# A helical minibinder against a Pandoraea YXWGXW repeat protein

The starting design is an 88-residue minibinder that lays two helices against its target, a YXWGXW repeat-containing protein from Pandoraea sp.

Target sequence: MAAAISLATALFSPVSSAQPQSNVTVMIDRAPPPPVYERMPSPRRGYIWSPGYWRWTGRRHIWVNGQWVRARRGYRYQPPHWVRDGREWRFHPGDWHR

Starting design: MIKYLIKLANMVIEIVEELERLIEAGADDDDIEEWQLWVYNYSFMLFRVLNSYNPEKSKKLKEEEEKGDVKEYKKALKKLVKELEEEM

Helix 1 follows the target loop from Tyr37 to Pro43. Helix 2 presents acidic side chains to target Arg45 and Arg73, then runs past target Ile48, Pro51 and Pro79. All structures and binding effects described here are computed predictions, not measurements. Each design makes one swap in the working design, the best so far.

## The first half of helix 2

With glutamine in place of Leu37, predicted binding is essentially unchanged. Leucine rests against target Arg76, whereas glutamine hydrogen-bonds to the backbone of target Arg72 and Tyr75. The polar contacts may offset the lost packing. Leucine stays.

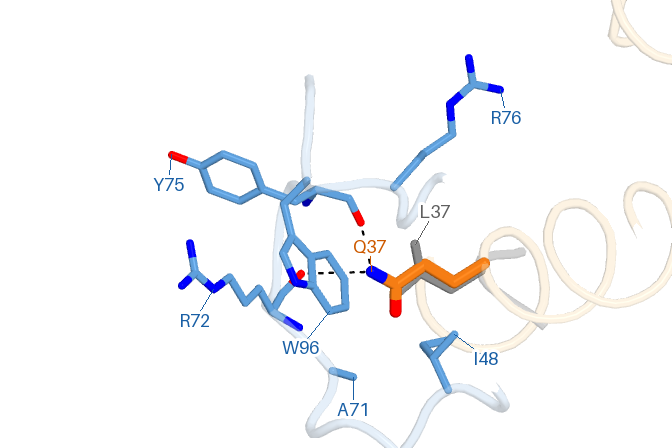
Glutamine (new side chain, orange) in place of Leu37 (old, gray), with target residues in blue, including Arg72, Tyr75 and Arg76. Throughout, dashed lines are the polar contacts of just the one model drawn; the text goes by what most predictions agree on, which may be fewer bonds.

Serine in place of Glu34 is expected to reduce affinity. Glutamate lies along target Arg45, forms a salt bridge with it and hydrogen-bonds to the backbone of target Gly46. Serine keeps none of this, probably because it lacks both reach and charge.

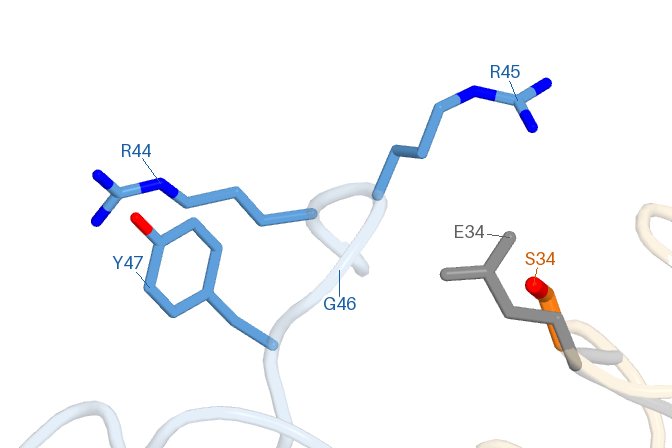
Serine in place of Glu34, beside target Arg45 and Gly46.

Lysine in place of Glu33 is predicted to be harmless, though it brings no gain and is not kept. A hydrogen bond to the backbone of target Gly74 disappears without replacement, suggesting that it contributes little. Adjacent acids need not matter equally.

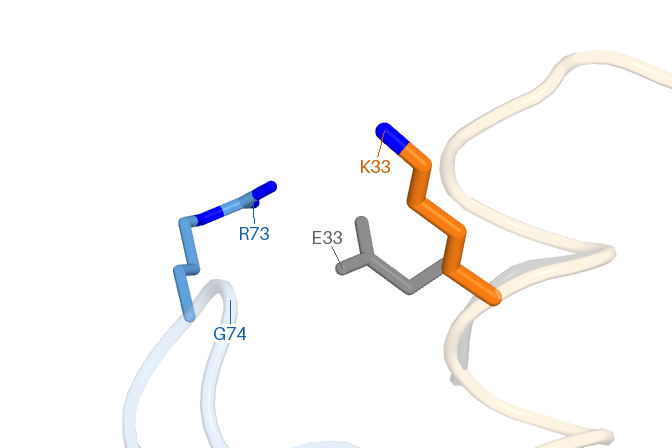
Lysine in place of Glu33, near target Arg73 and Gly74.

## Helix 1 and the second half of helix 2

Phenylalanine in place of Tyr4 underperforms in silico. The ring still meets target Tyr37, but both the packing against target Glu38 and the hydrogen bond to its backbone are lost, which points to a role for the hydroxyl. Binder Lys7 also comes near target Arg39, a possible source of repulsion.

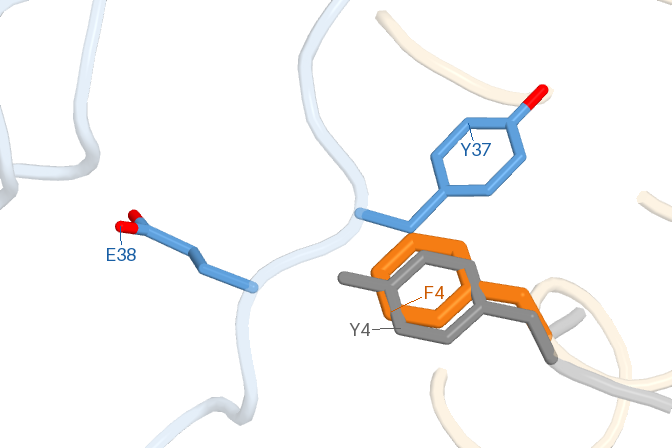
Phenylalanine in place of Tyr4, with target Tyr37 and Glu38.

Lysine in place of Met45 has a strongly negative predicted effect. Methionine nestles among target Glu38, Met40 and Pro51, while the lysine design cannot be placed reliably on the target. Burying a compact charge may be costly, but there are no dependable new contacts to check.

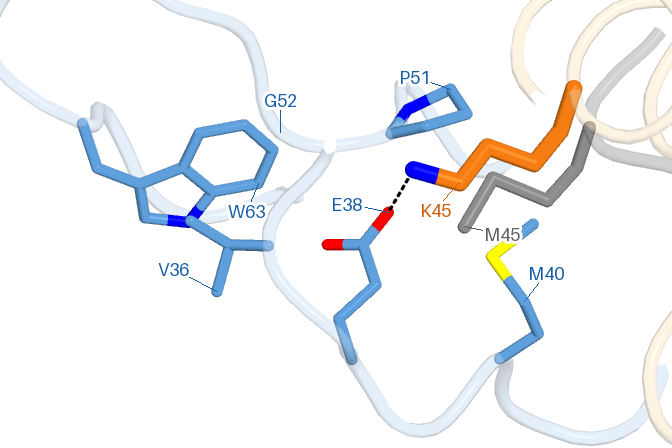
Lysine in place of Met45, among target Glu38, Met40 and Pro51.

Arginine in place of Phe44 is predicted to be very harmful. The phenyl ring lies against target Pro79 and His81, and with arginine the binding arrangement becomes uncertain. These target rings plausibly prefer a flat, nonpolar partner to a flexible, charged one.

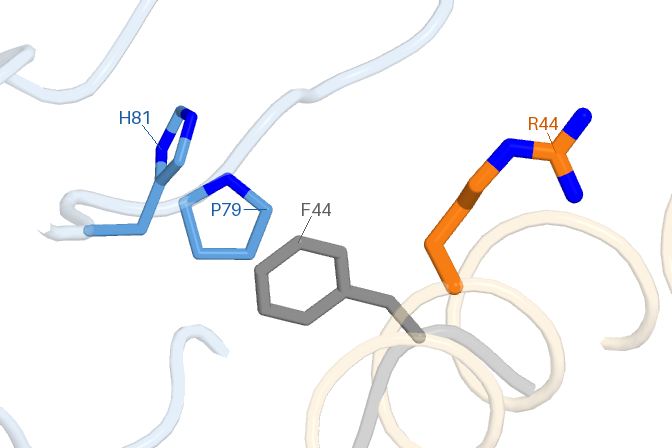
Arginine in place of Phe44, beside target Pro79 and His81.

With valine in place of Asn41, predicted binding is improved. Asparagine touches target Ile48 and hydrogen-bonds to the backbone of target Trp49. Valine gives up that bond but contacts both Ile48 and Pro51 of the target. Binder Leu37 also gains target Ile48 and Trp96, and binder Val49 reaches target Tyr37. This patch seems to reward nonpolar packing more than a hydrogen bond, and Val41 enters the working design.

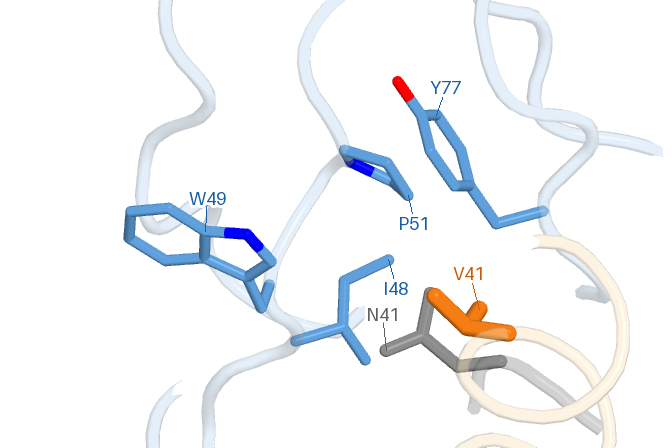
Valine in place of Asn41, with target Ile48, Trp49, Pro51 and Tyr77.

## The target loop around Tyr37

Lysine in place of Tyr4 is expected to reduce affinity sharply relative to the new working design. It retains contact with target Tyr37 but loses the packing and backbone bond at target Glu38. Binder Met1 and Val49 also leave target Tyr37, so the ring may help seat other parts of the binder.

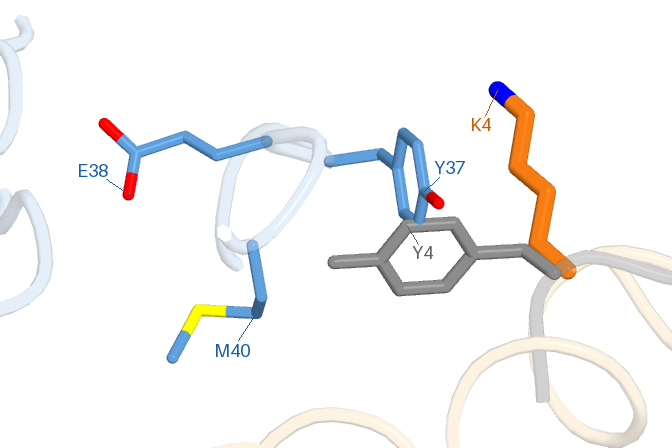
Lysine in place of Tyr4, near target Tyr37, Glu38 and Met40.

Alanine in place of Tyr4 underperforms badly in silico. It touches target Tyr37, yet the contacts with target Glu38 vanish, as do those of binder Met1 and Val49 with target Tyr37. Given phenylalanine's milder penalty, albeit before Val41, both ring and hydroxyl appear to contribute.

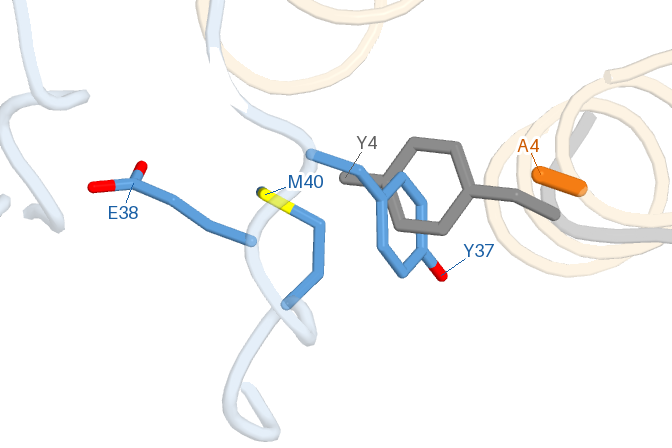
Alanine in place of Tyr4, near target Tyr37, Glu38 and Met40.

## Along the face of helix 2

For isoleucine in place of Glu33, the predicted effect is negative. In the working design, glutamate only grazes target Gly74, and isoleucine finds no lasting partner, so the contacts do not explain the result. Since lysine is tolerated in the starting design, this position may simply prefer a polar, helix-friendly residue.

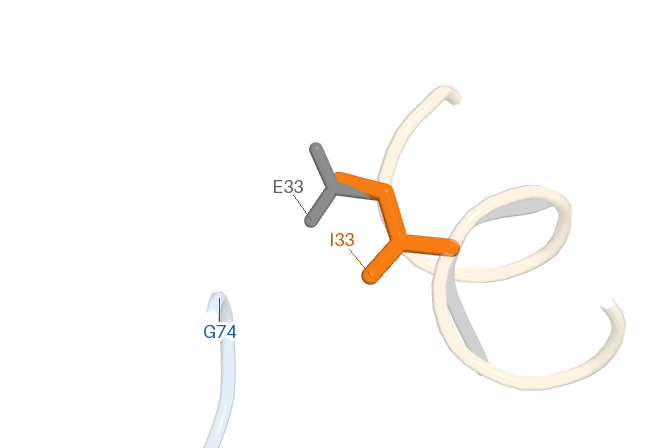
Isoleucine in place of Glu33, beside target Gly74.

Arginine in place of Met45 outperforms the working design in silico. Methionine at this stage leans on target Met40. Arginine instead lies against target Pro35 and Pro51 and hydrogen-bonds to the backbone of target Gly52. The binder shifts: its Tyr4 transfers packing and a backbone bond from target Glu38 to target Pro35, and its Lys7 meets target Tyr37 as its Met1 withdraws.

Charge alone is an unlikely explanation, given the lysine result. Arginine's longer reach and flat guanidinium group may allow packing and hydrogen bonding together, although the lysine design also lacks Val41. The working design now carries Val41 and Arg45.

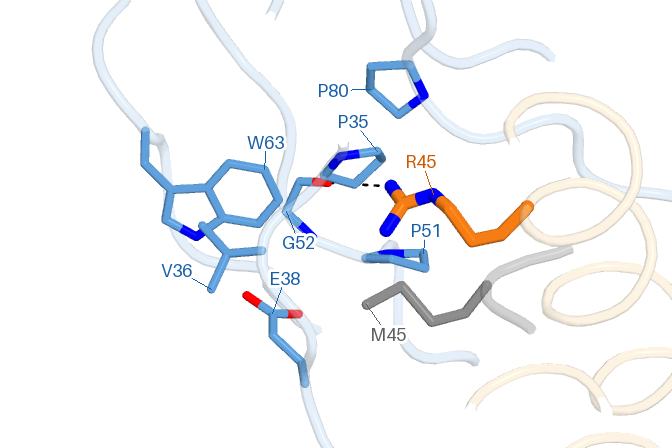
Arginine in place of Met45, with target Pro35, Pro51 and Gly52.

With tryptophan in place of Phe44, predicted binding is greatly reduced. Both rings contact target Gln78, Pro79 and His81, but binder Tyr40 loses target Gln78, and binder Glu65 loses its salt bridge to target Arg76. The larger ring may keep its own partners while displacing others.

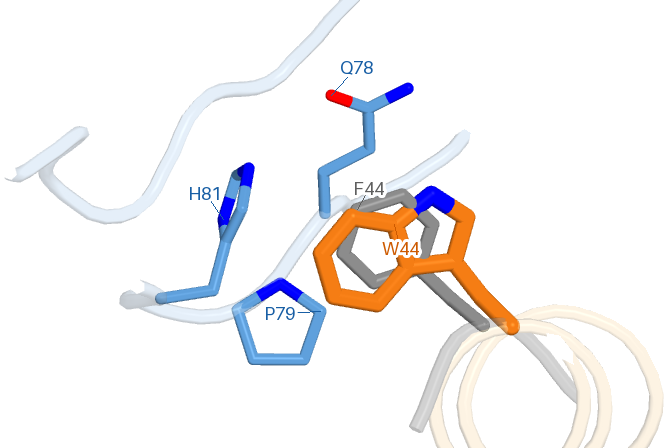
Tryptophan in place of Phe44, against target Gln78, Pro79 and His81.

## Helices 1 and 3

Glutamine in place of Glu20 leaves predicted binding about the same. Neither side chain engages the target consistently. A salt bridge appears between binder Glu14 and target Arg39 without evident benefit, and the swap is not carried forward.

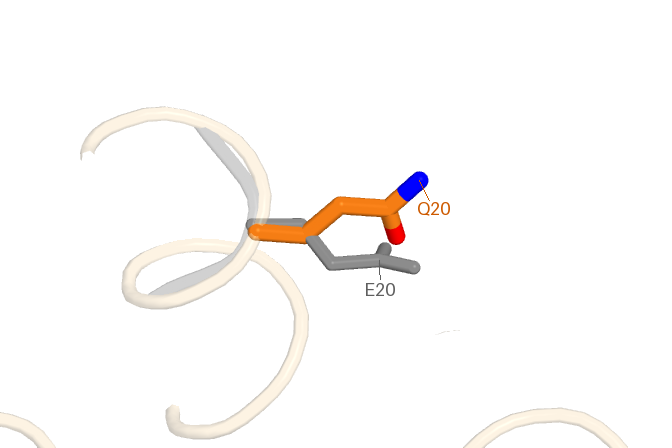
Glutamine in place of Glu20, with no target residue near enough to show.

Lysine in place of Met11 is predicted to be very harmful. Methionine's packing against target Tyr37 and Met40 gives way to a hydrogen bond with target Ser42. Binder Tyr4 returns from target Pro35 to target Glu38, and binder Lys7 leaves target Tyr37. A nonpolar side chain here probably helps hold helix 1 against the loop.

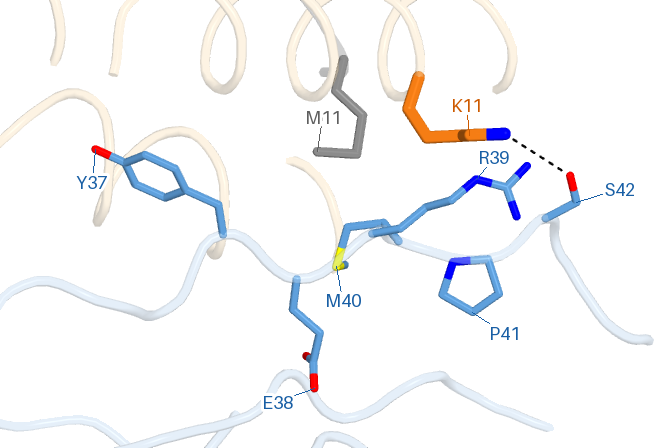
Lysine in place of Met11, with target Tyr37, Met40 and Ser42.

Glutamate in place of Lys7 is expected to reduce affinity. Lysine rests on target Tyr37, whereas glutamate only brushes that ring and target Arg39, forming no salt bridge. Binder Met11 also loses target Tyr37, and binder Tyr4 reverts to target Glu38. Lysine's long hydrocarbon stem and positive tip may suit the aromatic ring better.

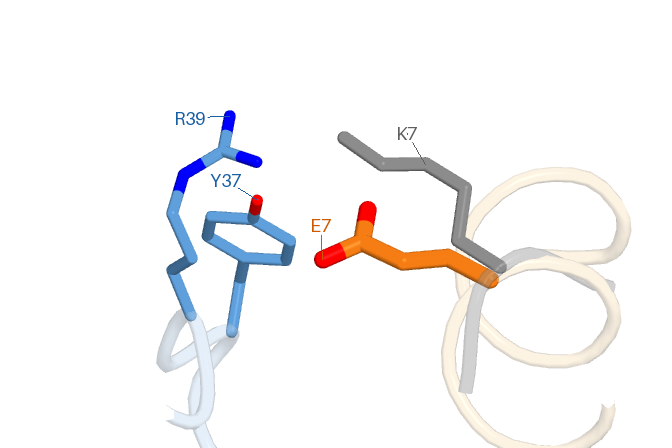
Glutamate in place of Lys7, near target Tyr37 and Arg39, with the old binder overlaid on the new pose.

Threonine in place of Glu65, on helix 3, has a large negative predicted effect. The salt bridge to target Arg76 is lost, as is one between binder Glu33 and target Arg73. Threonine instead touches target Phe12, and binder Val70 meets target Leu7. These contacts near the target's N-terminus apparently cannot replace the charge pairing.

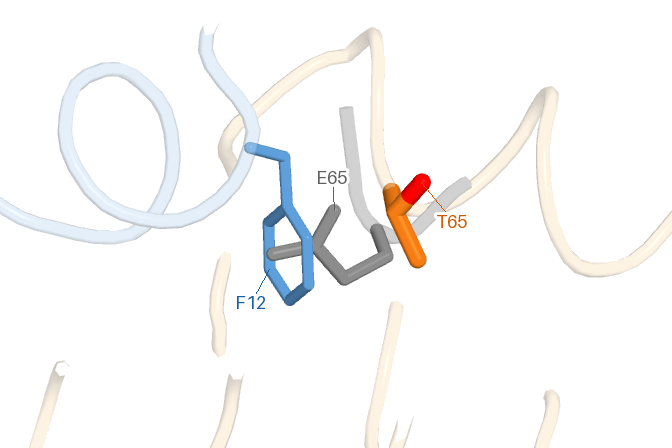
Threonine in place of Glu65, beside target Phe12, with the old binder overlaid on the new pose.

With lysine in place of Leu8, predicted binding is severely reduced. Leucine only skims target Tyr37, yet the lysine design has no reliable bound arrangement. So slight a contact does not account for this. Leucine may instead support the binder's own fold.

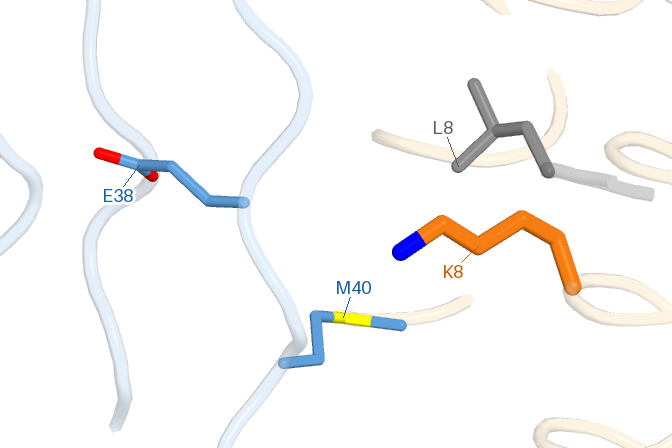
Lysine in place of Leu8, near target Glu38 and Met40.

## The whole interface

The best design overall has valine in place of Asn41 and arginine in place of Met45. It far outperforms the start in silico, and its interface is predicted with confidence.

Final design: MIKYLIKLANMVIEIVEELERLIEAGADDDDIEEWQLWVYVYSFRLFRVLNSYNPEKSKKLKEEEEKGDVKEYKKALKKLVKELEEEM

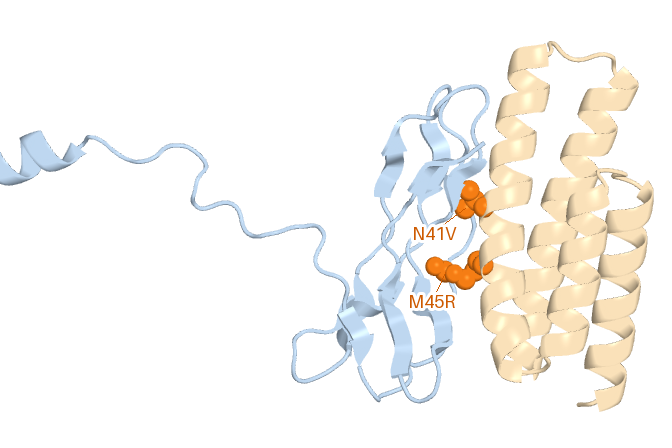
The final complex, with the target pale blue, the binder pale orange and the changed side chains, Val41 and Arg45, as orange spheres.

On helix 2, the predictions favor a small nonpolar residue at position 41 against target Ile48 and Pro51, phenylalanine at 44 against target Pro79 and His81, and arginine at 45 reaching the backbone of target Gly52. Binder Trp38 and Tyr40 also pack extensively in the model, though no swap tests them. On helix 1, the favored residues are tyrosine at 4 for its ring and hydroxyl, lysine at 7 and methionine at 11 against target Tyr37, and leucine at 8. Around this core, glutamates at 34 and 65 suit target Arg45 and Arg76, respectively.

The predictions argue against replacing those glutamates with short neutral residues, against lysine at binder positions 4, 8, 11 or 45, and against phenylalanine or alanine at 4, glutamate at 7, isoleucine at 33, and arginine or tryptophan at 44. They leave room for glutamine at 20 or 37 and lysine at 33.